A tryptophan on a loop was the most distinctive residue of this site on the DUF6922 domain-containing protein from Myroides marinus. The binder set against it was a helical minibinder of 91 residues. Nothing here was measured: structures and binding effects alike were computational predictions.

Target sequence: MNITSLNLAEMPRVFFWDVDIESLDLKRDYFFIISRILSFTTVEFLCNNIDIIRTQFDMQIIQQVLENTSEIISEDIYKLMSETYDIPNYSHCVNIPV

Starting binder: MRRRRFRELSLEEKIEAIEELLDFAEEKAKERGNYEFVVRKVVRPARRKVRHYRKERDEEALDELFEQLKELLRFLWPRDPDVEEFLREYQ

That tryptophan, target W17, lay beside D18. The site also included R13, V14, F15, S39 and F40 on helices, and E71 and I72 on another loop. The binder met it with its second helix, including positions 36 to 49, and its third, including positions 60 to 75. All mutations were in the binder and were made on the running best, initially the starting sequence.

## Design 1

With K49R and L69Y, the binder was predicted to bind more weakly than the running best. Binder K49 had packed against target W17 and D18 and hydrogen-bonded to the D18 backbone, while binder L69 only grazed W17. The variant could not be placed with confidence. Both replacements were bulkier, so crowding around the tryptophan was one possible cause.

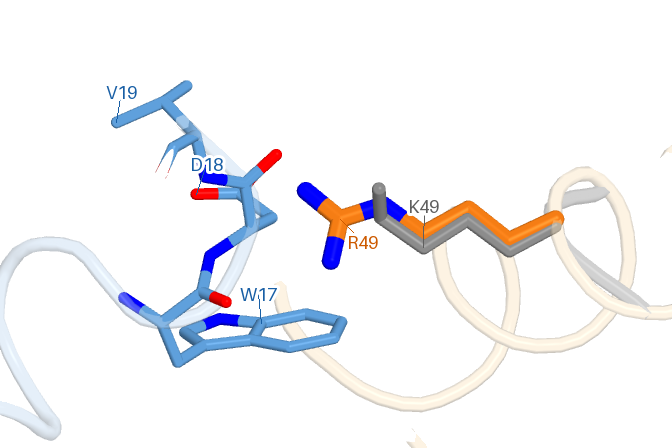
K49R near target W17, D18 and V19, with the variant laid onto the earlier pose, the old side chain gray, the new one orange and target residues blue. Here and below, any dashes link polar atoms that lie close in one sampled model; the text follows the consensus of the predictions, so the two can differ.

## Design 2

In the modelled complex, E36D with L72F reduced affinity. Binder E36 had rested against target I72, and binder L72 against target V14 and W17. No reliable pose emerged. Aspartate has less reach than glutamate, and a rigid ring may have fitted the leucine's space poorly. The starting sequence remained the running best.

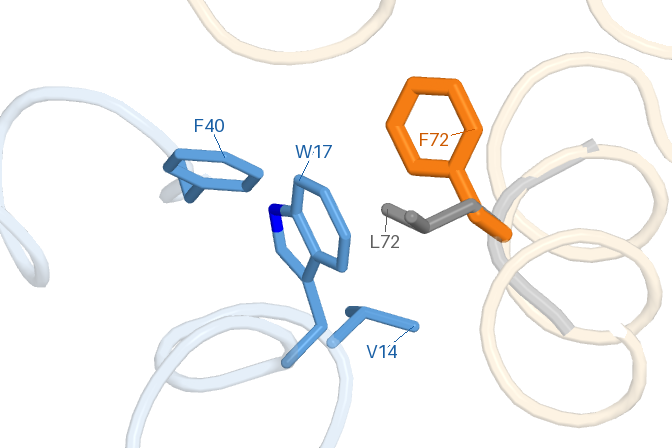
L72F beside target V14, W17 and F40, with the variant laid onto the earlier pose.

## Design 3

Predicted engagement of the target was about unchanged by R40G and F75V. Glycine gave up binder R40's contact with target I72, and valine merely brushed target R13, where binder F75 had packed on V14, F15 and F40.

The pose shifted. Binder F37 reached target V14, and binder K41 exchanged its salt bridge to target E71 for hydrogen bonds to S39, while binder P45 and A46 left target W17. The new contacts may have offset the losses, but neither mutation was kept.

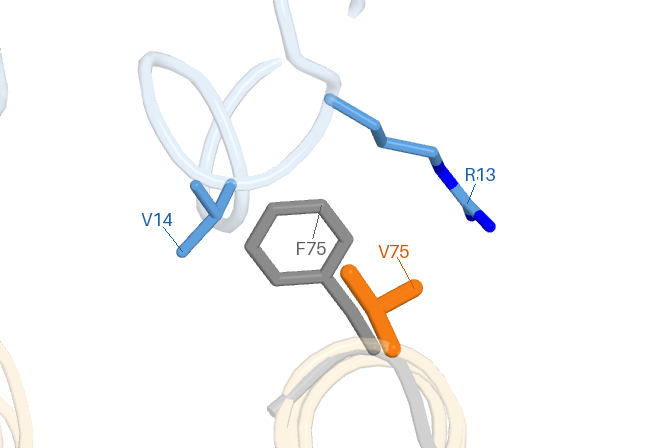
F75V near target R13 and V14, with the old binder laid onto the new pose.

## Design 4

The binder carrying R40H, K41Q and E60R was predicted to bind far more strongly than the running best. Binder K41 had packed on target F40 and formed a salt bridge with target E71. Glutamine kept that packing and hydrogen-bonded to target S39, E71 and the backbone of I72. Its amide can both donate and accept hydrogen bonds, which probably suited this polar spot.

Binder H40 packed on target I72 as the arginine had, and position 60 made no lasting contact before or after. A salt bridge from binder E71 to target R13 disappeared. Q41 offered the clearest explanation for the gain, though it was not tested alone. All three mutations were carried forward.

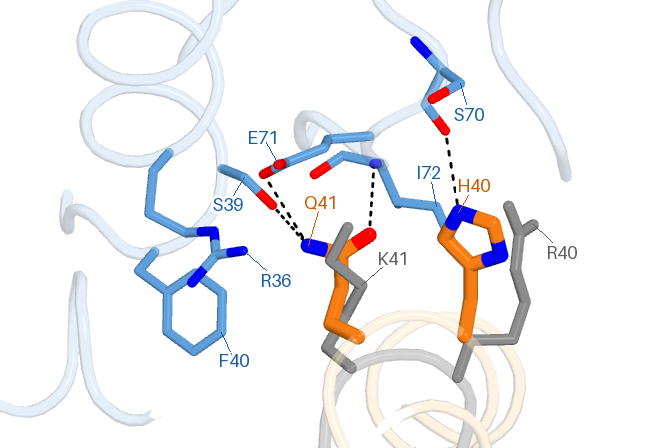
K41Q and R40H with target R36, S39, F40, S70, E71 and I72.

## Design 5

F37Y, Q41M and L69V together lowered computed affinity sharply, leaving no dependable pose. Methionine could not reproduce the hydrogen bonds of binder Q41. Tyrosine added a hydroxyl where binder F37 had packed on target S39, F40 and I72, and valine shortened binder L69 at the edge of target W17. Any of these could have contributed.

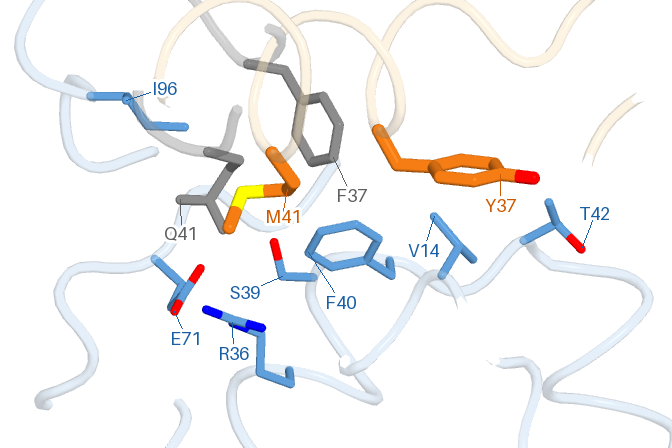
Q41M and F37Y amid target V14, R36, S39, F40, T42, E71 and I96.

## Design 6

Modelled engagement waned greatly with V42L, A46Q and L72V, and the binder's placement became uncertain. Binder V42 and A46 had lightly touched target W17, and both grew larger. Binder L72, which had packed on target V14 and W17, became smaller. The combination may have crowded the tryptophan in one place and left a gap in another.

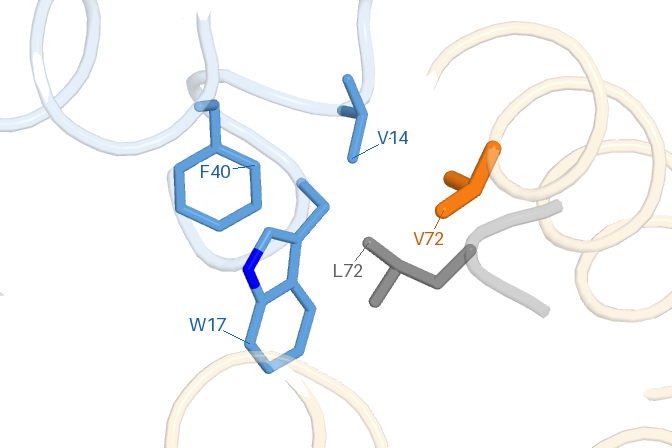
L72V with target V14, W17 and F40.

## Design 7

With L69E and E71D, predicted binding was much weaker than for the running best. Binder L69 had skimmed target W17, and binder E71 now lay against target V14. The variant had no trustworthy pose. A new charge near the tryptophan could have been costly, as could aspartate's shorter chain and lower tendency to form helices.

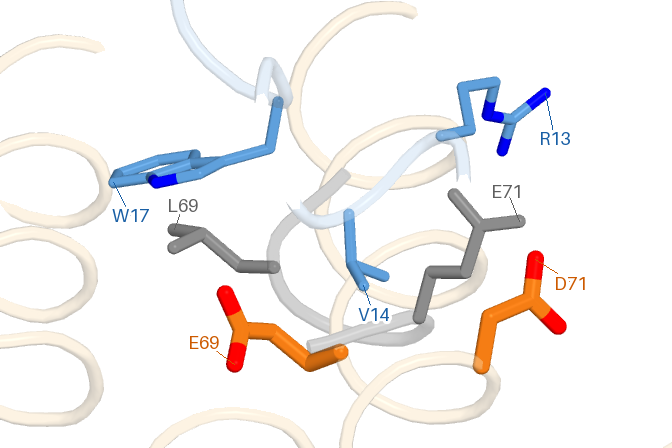
E71D and L69E near target R13, V14 and W17.

## Design 8

For the modelled complex, F37T with K49H was a strongly affinity-reducing change, and no convincing pose was found. Threonine was probably too small to cover target S39, F40 and I72 as binder F37 had. Histidine also lacked the flexible chain that binder K49 had laid along target W17 and D18.

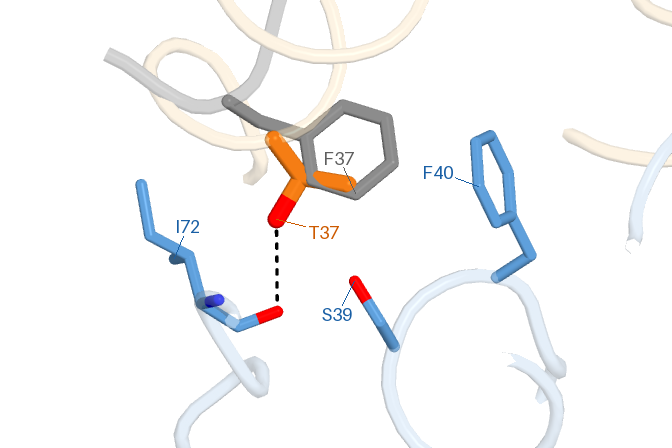
F37T facing target S39, F40 and I72.

## Design 9

Engagement by the E36I and F37L variant was predicted to fall steeply. Both original residues had packed on target I72, with binder F37 also covering target S39 and F40. The replacements were hydrophobic, yet the complex could not be modelled reliably, suggesting that shape mattered here as well as greasiness.

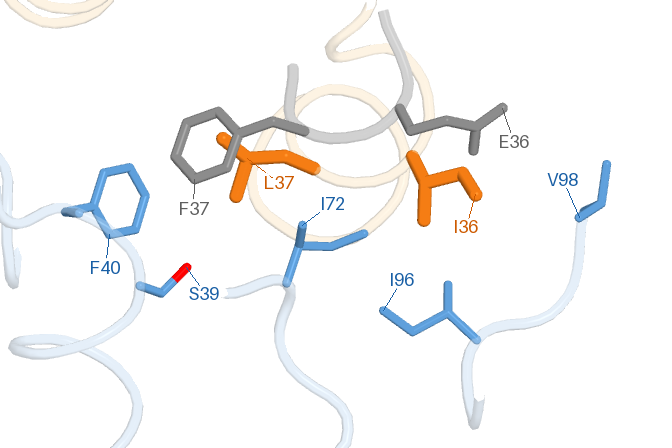
F37L and E36I with target S39, F40, I72, I96 and V98.

## Design 10

The E36Q and L65V binder was expected to bind more weakly than the running best. Binder Q36 only grazed target I72, where glutamate had packed against it, and binder V65 lost the leucine's light touch on target W17. Thinner contact at both ends of the site may have explained the decline.

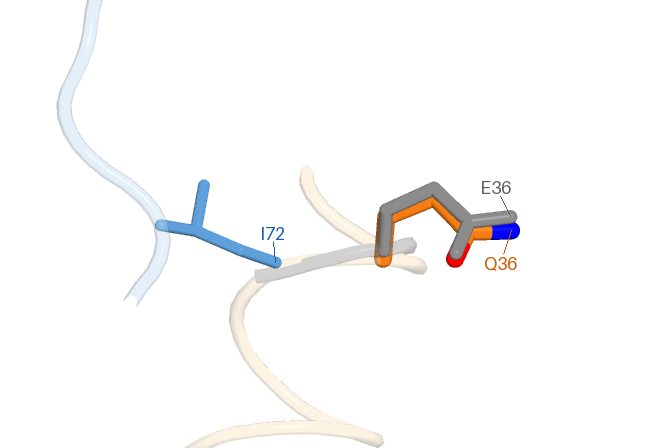
E36Q next to target I72.

## Design 11

Pairing F37L with L72I caused a large drop in computed affinity and left the pose unresolved. The binder again lost its ring against target S39, F40 and I72. Isoleucine matched binder L72 in size, but it branches closer to the backbone and may have fitted less well against target V14 and W17.

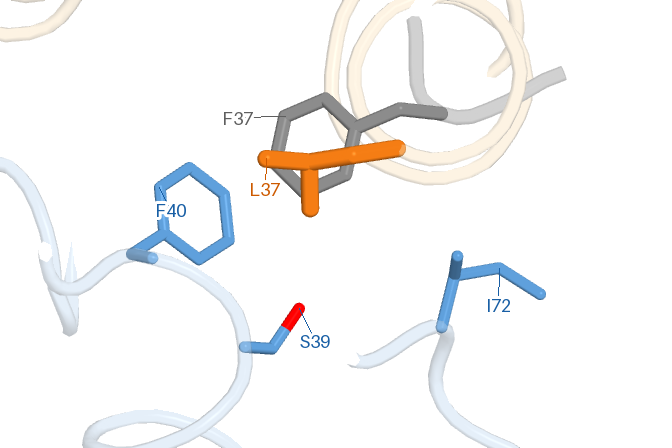
F37L against target S39, F40 and I72.

## Design 12

Predicted engagement intensified with E64R and F75Y. Binder F75 had packed on target V14, F15 and F40. Tyrosine kept the packing on V14 and F15 and hydrogen-bonded to the F40 backbone, so its hydroxyl apparently found a partner beside the hydrophobic patch. Binder L65 also settled against target W17, and binder L72 reached target F40.

Position 64 had no stable target contact with either residue, making tyrosine the likelier contributor, although an effect of charge could not be excluded. Both mutations joined the running best.

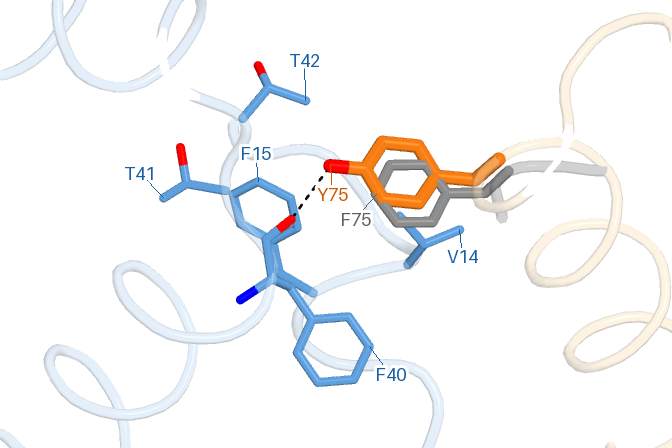
F75Y with target V14, F15, F40, T41 and T42.

## Design 13

Carrying F37H and L69H, the binder was predicted to bind far more weakly than the running best. Binder H37 hydrogen-bonded to the backbone of target S39 and I72 and still packed on I72, but lost the phenylalanine's packing on S39 and F40. Binder H69 lost the leucine's faint contact with target W17.

The pose moved, bringing binder V38 onto target F40 and binder V42 onto target W17, while binder H40 left target I72 and binder Q41 lost target E71. The new hydrogen bonds apparently did not repay the disruption.

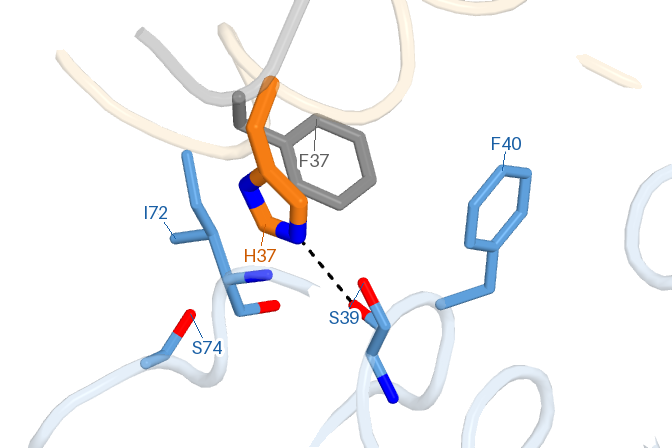
F37H with target S39, F40, I72 and S74.

## Design 14

In the computed complex, F37I with L72K greatly reduced affinity, and no pose was credible. Isoleucine replaced the flat ring that binder F37 had held against target S39, F40 and I72. Lysine brought a charge to where binder L72 had nestled among target V14, W17 and F40, a hydrophobic setting likely to disfavor it.

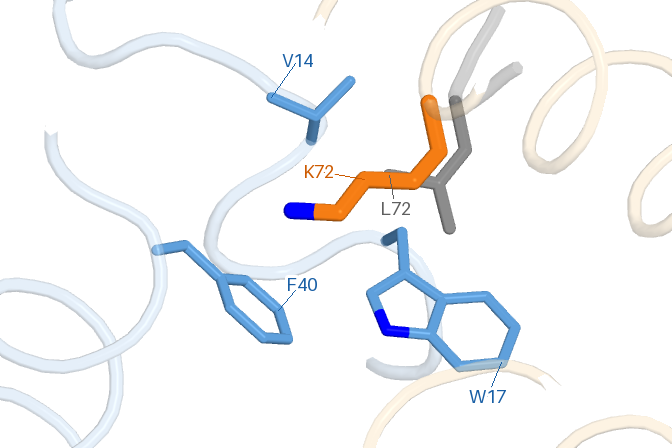
L72K among target V14, W17 and F40.

## Design 15

Modelled engagement weakened dramatically with F37L and A46I, again without a reliable pose. Binder A46 had packed on target W17, where isoleucine may have been too bulky. Leucine at binder position 37, opposite target S39, F40 and I72, had now fared badly with three different partners, which cast suspicion on the loss of the ring.

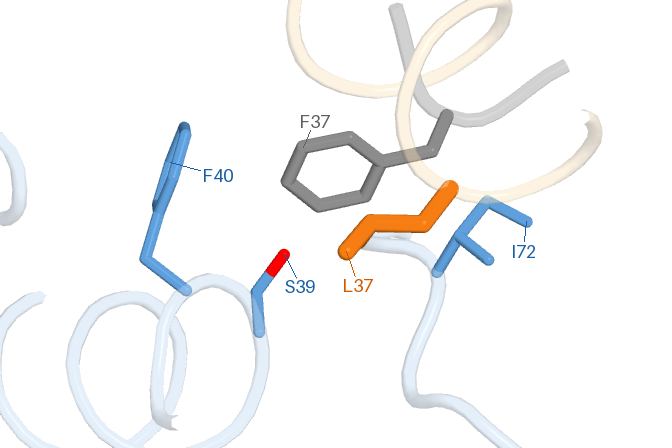
F37L beside target S39, F40 and I72.

## Design 16

With E36R and K49L, the binder was predicted to bind more strongly than the running best. Binder R36 packed on target I72 as glutamate had, and binder Q41 gained packing there too. Binder L49 kept the lysine's packing on target W17 and D18 but gave up its hydrogen bond to the D18 backbone.

That bond was therefore dispensable in this combination. Leucine may have offered the tryptophan a better nonpolar surface, though the contacts did not show which mutation drove the gain. Both were carried forward.

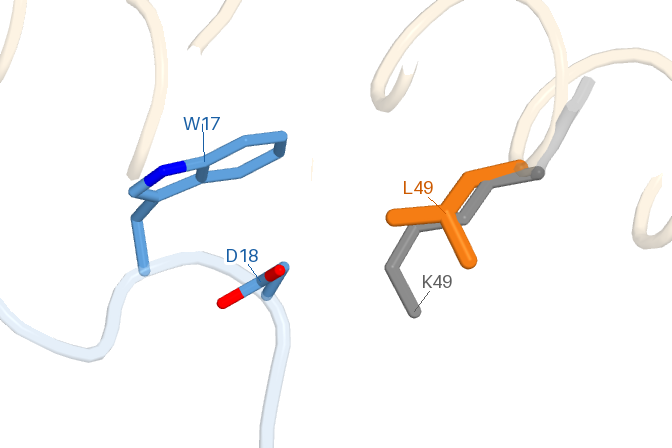
K49L against target W17 and D18.

## Design 17

L49I with L72F was a strongly affinity-reducing change in the model. Binder I49 still packed on target W17 but no longer on D18. Binder F72 kept the leucine's contacts with target V14 and F40 but lost W17. Both replacements were hydrophobic, so poorer fit around this loop was the likely cause, and neither was kept.

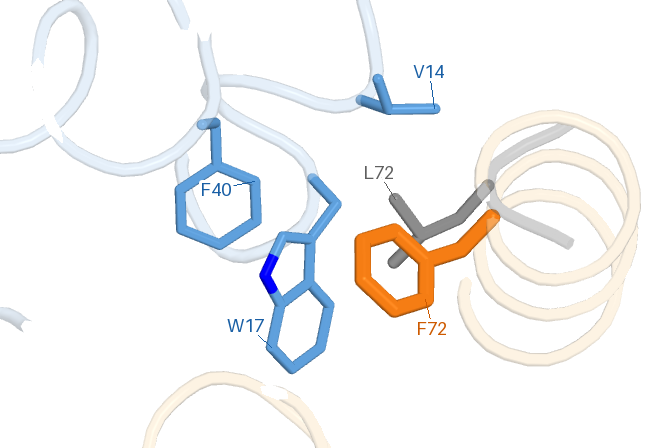
L72F with target V14, W17 and F40.

## What the target favored

Design 16 was the best overall, with a confidently modelled interface and far stronger predicted binding than the start. It carried E36R, R40H, K41Q, K49L, E60R, E64R and F75Y.

Final binder: MRRRRFRELSLEEKIEAIEELLDFAEEKAKERGNYRFVVHQVVRPARRLVRHYRKERDERALDRLFEQLKELLRYLWPRDPDVEEFLREYQ

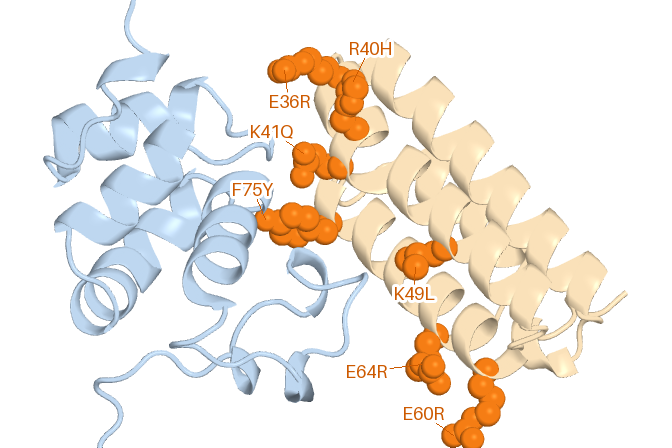
The whole final complex, with the target pale blue, the binder pale orange and side chains that differ from the start as orange spheres.

The predictions favored surrounding target W17 with compact, mostly nonpolar side chains: binder P45, A46, L49, L65, L69 and L72, along with Q68. Leucine at binder position 72 also spanned target V14 and F40. Beside it, tyrosine at 75 covered target V14 and F15 and hydrogen-bonded to the F40 backbone.

Across the site, they favored phenylalanine at binder position 37 against target S39, F40 and I72, and glutamine at 41 to hydrogen-bond with target S39, E71 and the I72 backbone. Binder R36 and H40 added packing on target I72, and binder V42 on target F40. Binder R60 and R64 had no demonstrated role.

The changes to avoid were replacing binder F37, L69 or L72, even with similar residues, and enlarging A46. Every design that did so had weaker predicted binding, although each carried more than one mutation, so no single substitution was shown to be responsible. Overall, the predictions favored close hydrophobic fit, with hydrogen bonds added where they left that packing largely intact.